The starting design is a 65-residue helical minibinder that lays its first two helices against a sigma factor-like helix-turn-helix DNA-binding protein from an unclassified Exiguobacterium.

Target: MSRLSTLITLDTQKAVKRLLNEIPKLRQMAGDGDIDATTLMLDINRVLVNAKLTERQRQVIDLRYVGGLTLADVGAALDVAPQVAHINEGRALNALVREFKRMTEDGDHSFVAHGKDVDA

Starting binder: MSEIERLEILFKNFKKVLKKKSKEEAKKFAKKFSNNLEGMAKTEKDEELREVLEDLIKQVKKYIE

On helix 1, binder Leu10, Asn13, Phe14 and Val17 cover a largely nonpolar strip including target Leu63, Val66, Leu69 and Ala77. Binder Lys16 and Lys21 form salt bridges with target Asp79 and Asp73. On helix 2, binder Phe29, Lys32, Phe33 and Asn36 line the target stretch from Val66 to Leu69. Every structure and outcome here is computed by a model, and none is measured in an experiment.

What do K42R and E48D do in round 1?

Prediction: a large loss. Neither binder position had a steady contact, and the new Arg42 only grazes target Gln28 and Gly31. Elsewhere, binder Phe14 loses target Gly67 and Leu69, although nothing in these conservative substitutions explains why. The starting design remains the parent sequence.

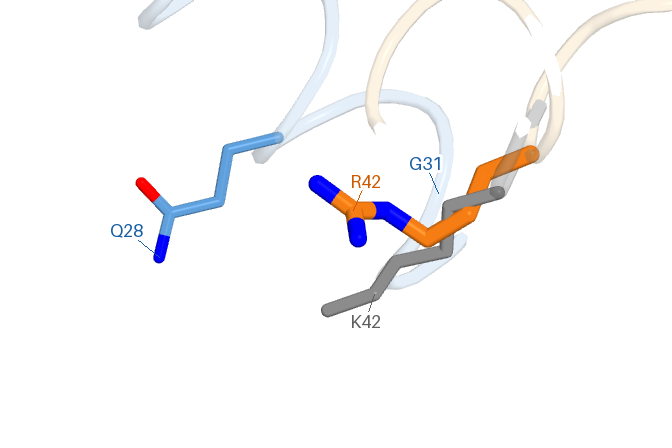
K42R near target Gln28 and Gly31, with the old side chain gray, the new one orange and target residues blue. Here and below, any dashes link polar atoms that lie close in one sampled model; the description keeps to bonds found in a majority of the models.

How do K16R, N36Q, G39L and M40Y fare in round 2?

Prediction: no real change, so they are not kept. Binder Leu39 reaches target Pro24 and Tyr40 adds target Val66, while Arg16 preserves its salt bridge. However, binder Gln36 gives up the hydrogen bond to the backbone of target Val66, and Phe14 again loses its packing. These effects may cancel.

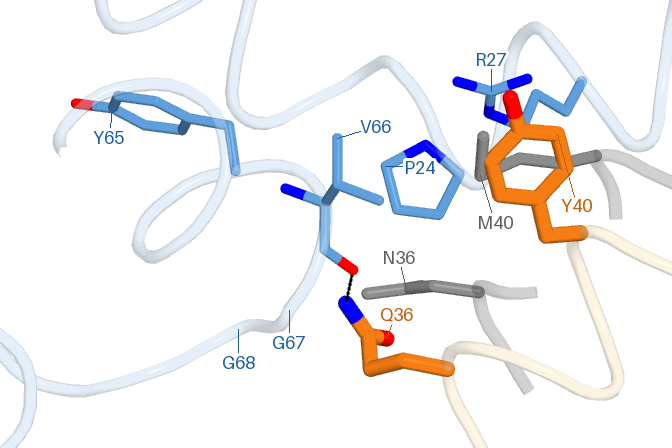
N36Q and M40Y with target Pro24, Arg27 and Tyr65 through Gly68.

Round 3 brings K28R and E38H. What follows?

Prediction: a gain, and this becomes the parent sequence. Both positions lie on binder helix 2, and neither steadily touches the target before or after. The contacts leave the improvement unexplained.

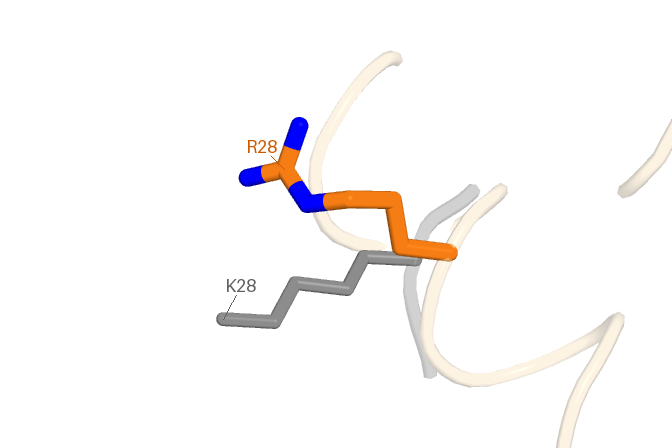
K28R, with no target residue near enough to draw.

What about F14S with K21E in round 4?

Prediction: a large loss, with no reliable placement of the binder. Serine removes the ring that lay on target Gly67 and Leu69, and glutamate puts a negative charge where the binder's loop paired with target Asp73. Either could be responsible.

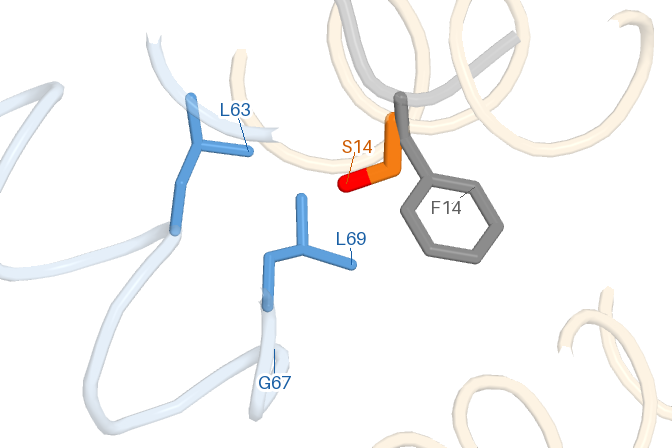
F14S beside target Leu63, Gly67 and Leu69.

Where do L10M, F14L, K16R and F33L take round 5?

Prediction: far below the parent sequence. Binder Met10 keeps leucine's partners, but Leu14 trades target Leu69 for Leu63, Leu33 loses target Gly67, and Arg16 lacks the bridge to target Asp79. Glycine leaves backbone exposed, which flat rings may cover better than leucines do.

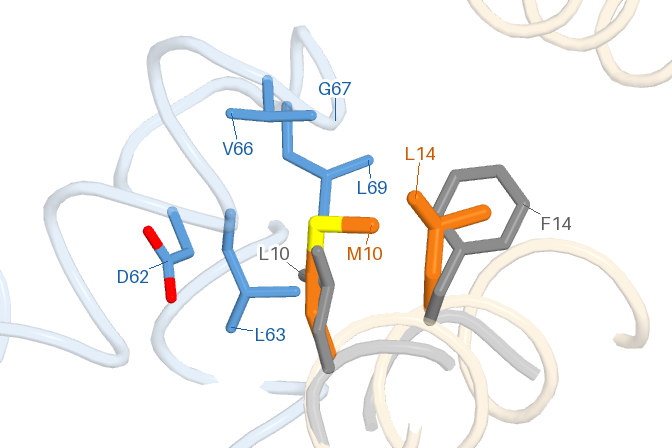
L10M and F14L with target Asp62, Leu63, Val66, Gly67 and Leu69.

In round 6, what comes of K21Y and F33Y?

Prediction: they are expected to hurt badly. Binder Tyr33 still rests on target Val66 and Gly67, while Tyr21 replaces the salt bridge to target Asp73 with a hydrogen bond and packing. Losing the charge pair may be costly, as may bringing a hydroxyl to a nonpolar patch.

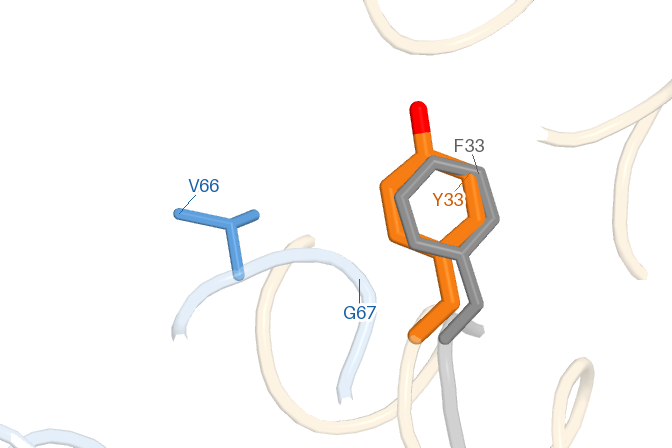
F33Y against target Val66 and Gly67.

How does round 7 go with R6V and L10T?

Prediction: a large loss, and the complex becomes uncertain. In the parent sequence, Arg6 lies against target Arg58 despite their like charges and pairs with target Asp62. Valine cannot make that pair, and threonine is smaller and more polar than the leucine covering target Leu63 and Val66.

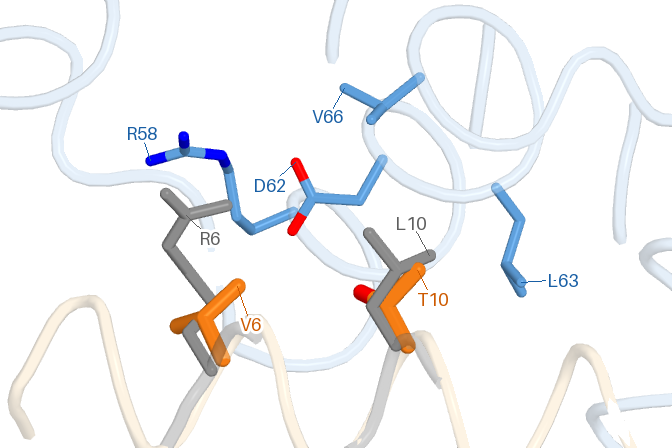
R6V and L10T laid onto the earlier pose, with target Arg58, Asp62, Leu63 and Val66.

What happens with V17K and T43L in round 8?

Prediction: the variant scores far lower and finds no dependable pose. Binder Val17 sat among target Leu69, Asp73 and Ala77, whereas Thr43 only brushed the target. A long, charged lysine probably fits valine's niche poorly, though it is not tested alone.

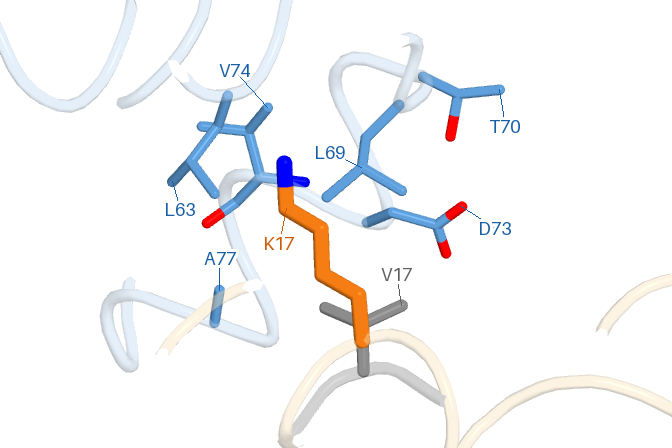
V17K superimposed on the earlier pose, near target Leu69, Asp73 and Ala77.

Round 9 combines N13W, K20R, F29T and F33L. Which way does it move?

Prediction: a loss. Binder Trp13 extends beyond target Leu63 to Gln59, Ala77 and Leu78, and Arg20 settles on target Ala76. Binder Leu33 keeps its partners this time, but Thr29 nearly lets go of target Leu69. The missing rings may outweigh the added contact, or tryptophan may be too bulky.

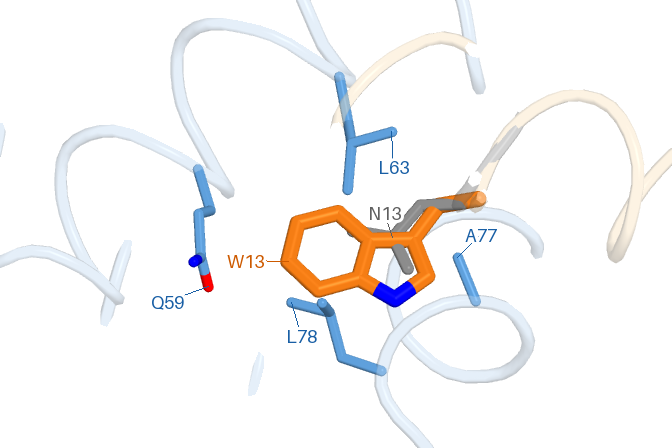
N13W among target Gln59, Leu63, Ala77 and Leu78.

What is the effect of E3A, R6M, K16Y and F33T in round 10?

Prediction: a large loss, with the binder's position unresolved. Binder Glu3 hardly touched the target, but Arg6 and Lys16 supplied positive charges for target Asp62 and Asp79. Both charges disappear, along with the ring over target Val66 and Gly67, so there are several plausible causes.

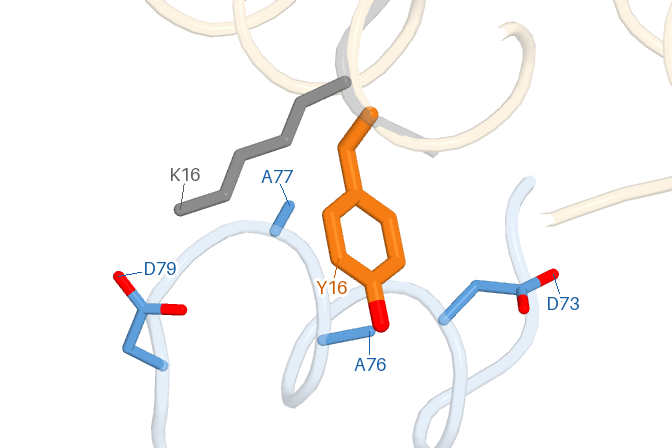
K16Y placed on the earlier pose, with target Asp73, Ala76, Ala77 and Asp79.

And E3D, R6Y, F29W and F33V in round 11?

Prediction: far below the parent sequence, without a trustworthy pose. Binder Tyr6 cannot form a salt bridge with target Asp62. Enlarging the ring on target Leu69 while shrinking the side chain on target Val66 may also spoil the fit of helix 2.

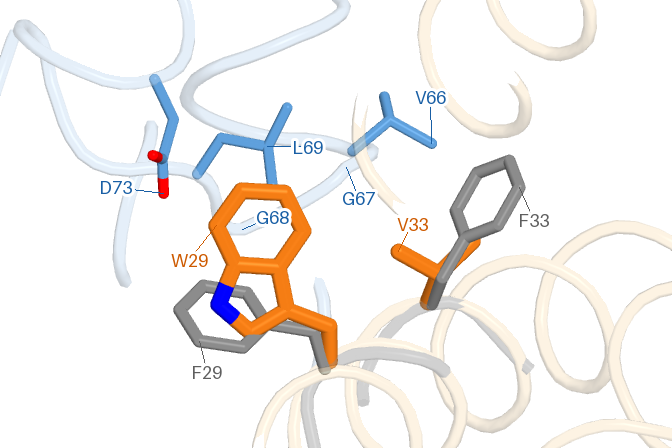
F29W and F33V overlaid on the earlier pose, beside target Val66 through Leu69.

How does round 12 turn out with R6Q, K16F, F33M and K42E?

Prediction: these are expected to hurt greatly, and no clear binding arrangement emerges. The binder sheds positive charges that lay by target Asp62, Asp79 and Gly31, and adds a negative one. That seems a poor match for this surface's aspartates, though losing binder Phe33 could also matter.

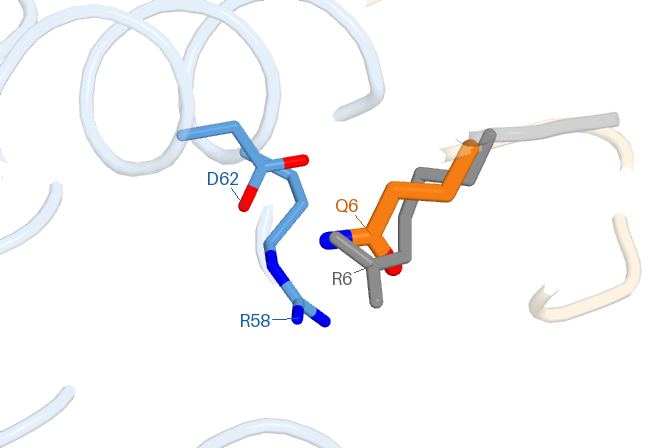
R6Q set on the earlier pose, near target Arg58 and Asp62.

What do R6E, K21R, F29R and N36D bring to round 13?

Prediction: a large loss, with docking left in doubt. Binder Glu6 could attract target Arg58 but would repel target Asp62, and Arg29 brings charge to target Leu69. Binder Asp36 lacks the amide that probably donated the hydrogen bond to target Val66.

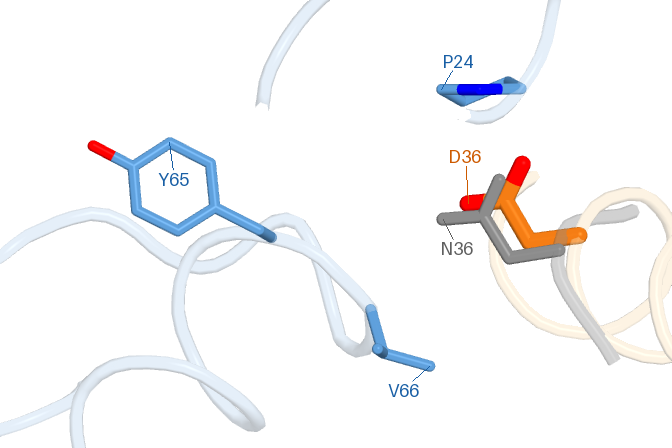
N36D laid onto the earlier pose, with target Pro24, Tyr65 and Val66.

Do K16E, K20R, K32P and M40Q help or hurt in round 14?

Prediction: they hurt severely, leaving no convincing pose. Binder Glu16 reverses the charge facing target Asp79. Proline replaces the lysine lying on target Gly68 and may bend binder helix 2, while glutamine makes the contact with target Arg27 more polar.

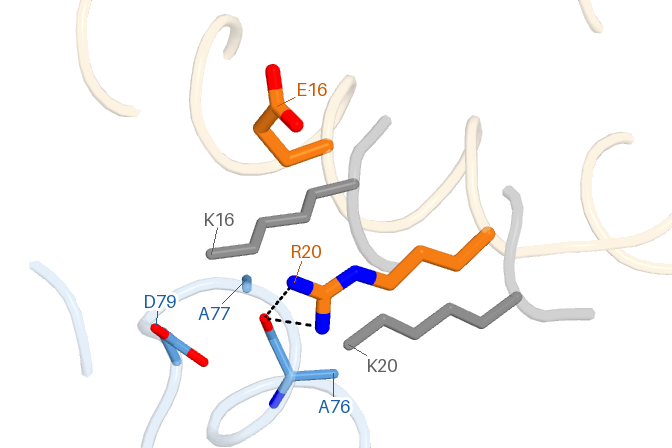
K16E and K20R near target Ala76, Ala77 and Asp79.

Round 15 tries L10W, K16F, K21Y and F29Y. What results?

Prediction: a large loss, and the binder is not placed with any certainty. The salt bridges to target Asp79 and Asp73 can no longer form. Tryptophan may also crowd the space that binder Leu10 filled against target Asp62, Leu63 and Val66.

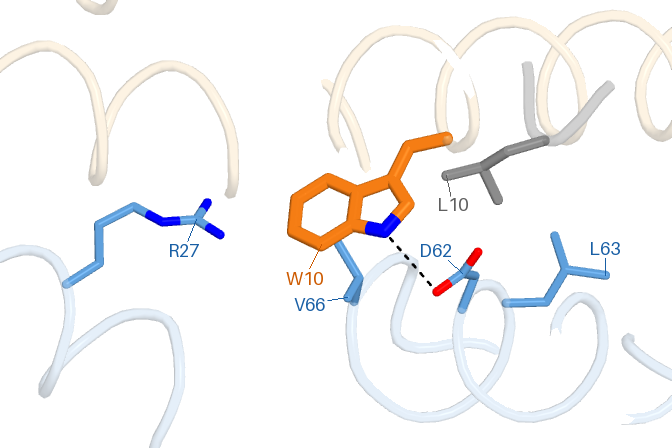
L10W with target Arg27, Asp62, Leu63 and Val66.

What do N13L, G39P, K42R and T43V do in round 16?

Prediction: a gain, making this the new parent sequence. Binder Leu13 keeps target Leu63 and adds Ala77 and Leu78, a nonpolar patch that should suit leucine better than asparagine. Binder Pro39 and Val43 now rest against target Arg27. Binder Arg42 hydrogen-bonds to the backbone of target Gly31 and pairs with Asp32. The same arginine made neither bond in round 1, so its surroundings seem to matter, and no single substitution can take the credit.

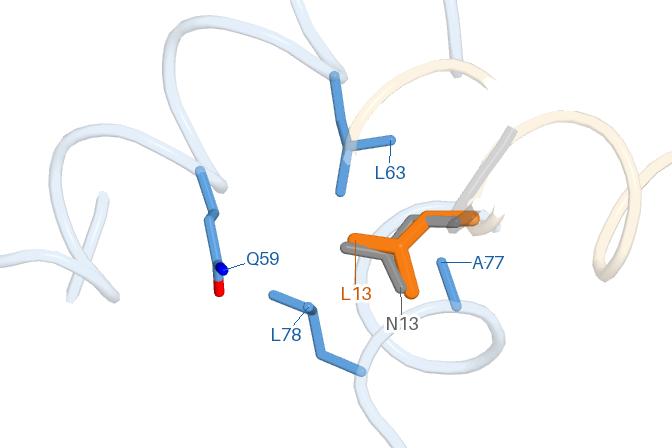
N13L among target Gln59, Leu63, Ala77 and Leu78.

How do R6H, V17N, F29L and V43D compare in round 17?

Prediction: they score far below the parent sequence. Binder His6 and Leu29 keep their partners. Binder Asn17 gains a hydrogen bond to the backbone of target Asp73 but loses Ala77. Binder Asp43 slips off target Arg27 despite their opposite charges, and Arg42 loses its backbone hydrogen bond. Positions 17 and 43 may both prefer nonpolar packing.

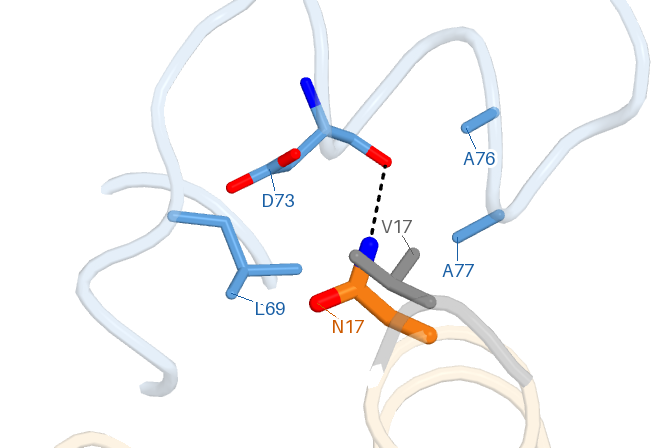
V17N with target Leu69, Asp73, Ala76 and Ala77.

What about I9L and L10F in round 18?

Prediction: a large loss. Binder position 9 only skims target Gln59 either way. Binder Phe10 keeps leucine's partners and adds target Gly67, but Phe33 loses that glycine and Asn36 loses its packing on target Val66. The larger ring may be displacing its neighbours on helix 2.

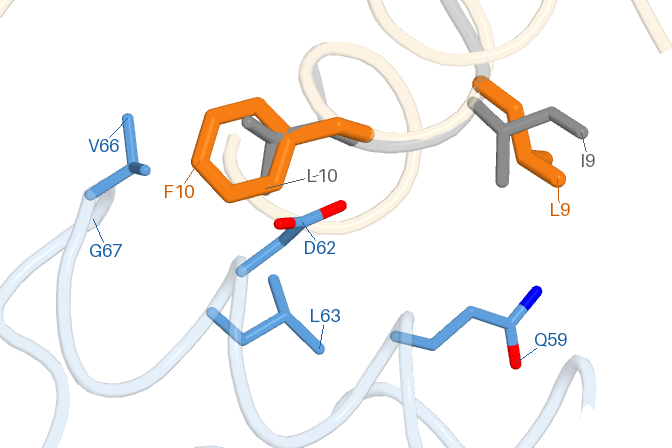
L10F and I9L with target Gln59, Asp62, Leu63, Val66 and Gly67.

The best design comes from round 16 and carries N13L, K28R, E38H, G39P, K42R and T43V. It is a large predicted gain over the start, with a confidently modelled interface.

Final binder: MSEIERLEILFKLFKKVLKKKSKEEAKRFAKKFSNNLHPMARVEKDEELREVLEDLIKQVKKYIE

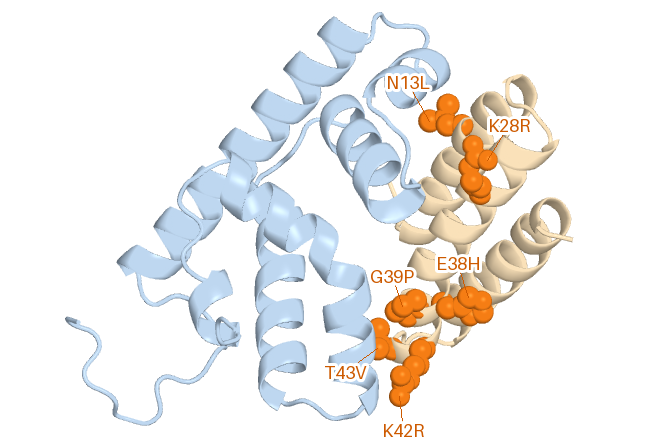
The final complex, with the target pale blue, the binder pale orange and substituted side chains as orange spheres.

What does this target want from a binder? Since substitutions always came in groups, each preference is an inference. The predictions favor a nonpolar centre: binder Leu10 and Leu13 on target Leu63, compact Val17 between target Leu69 and Ala77, and phenylalanines at binder positions 14, 29 and 33 over target Val66, Gly67 and Leu69. Binder Asn36 adds a hydrogen bond to the target backbone, and Pro39, Met40 and Val43 cover target Arg27.

Around that centre, they favor positive charge: binder Lys16, Lys21 and Arg42 opposite target Asp79, Asp73 and Asp32. Binder Arg6 also seems worth keeping, although its bridge to target Asp62 is absent from the final model. They disfavor removing or reversing those charges, putting polar side chains into the centre, shrinking the phenylalanines, or placing a bulky ring at binder position 10.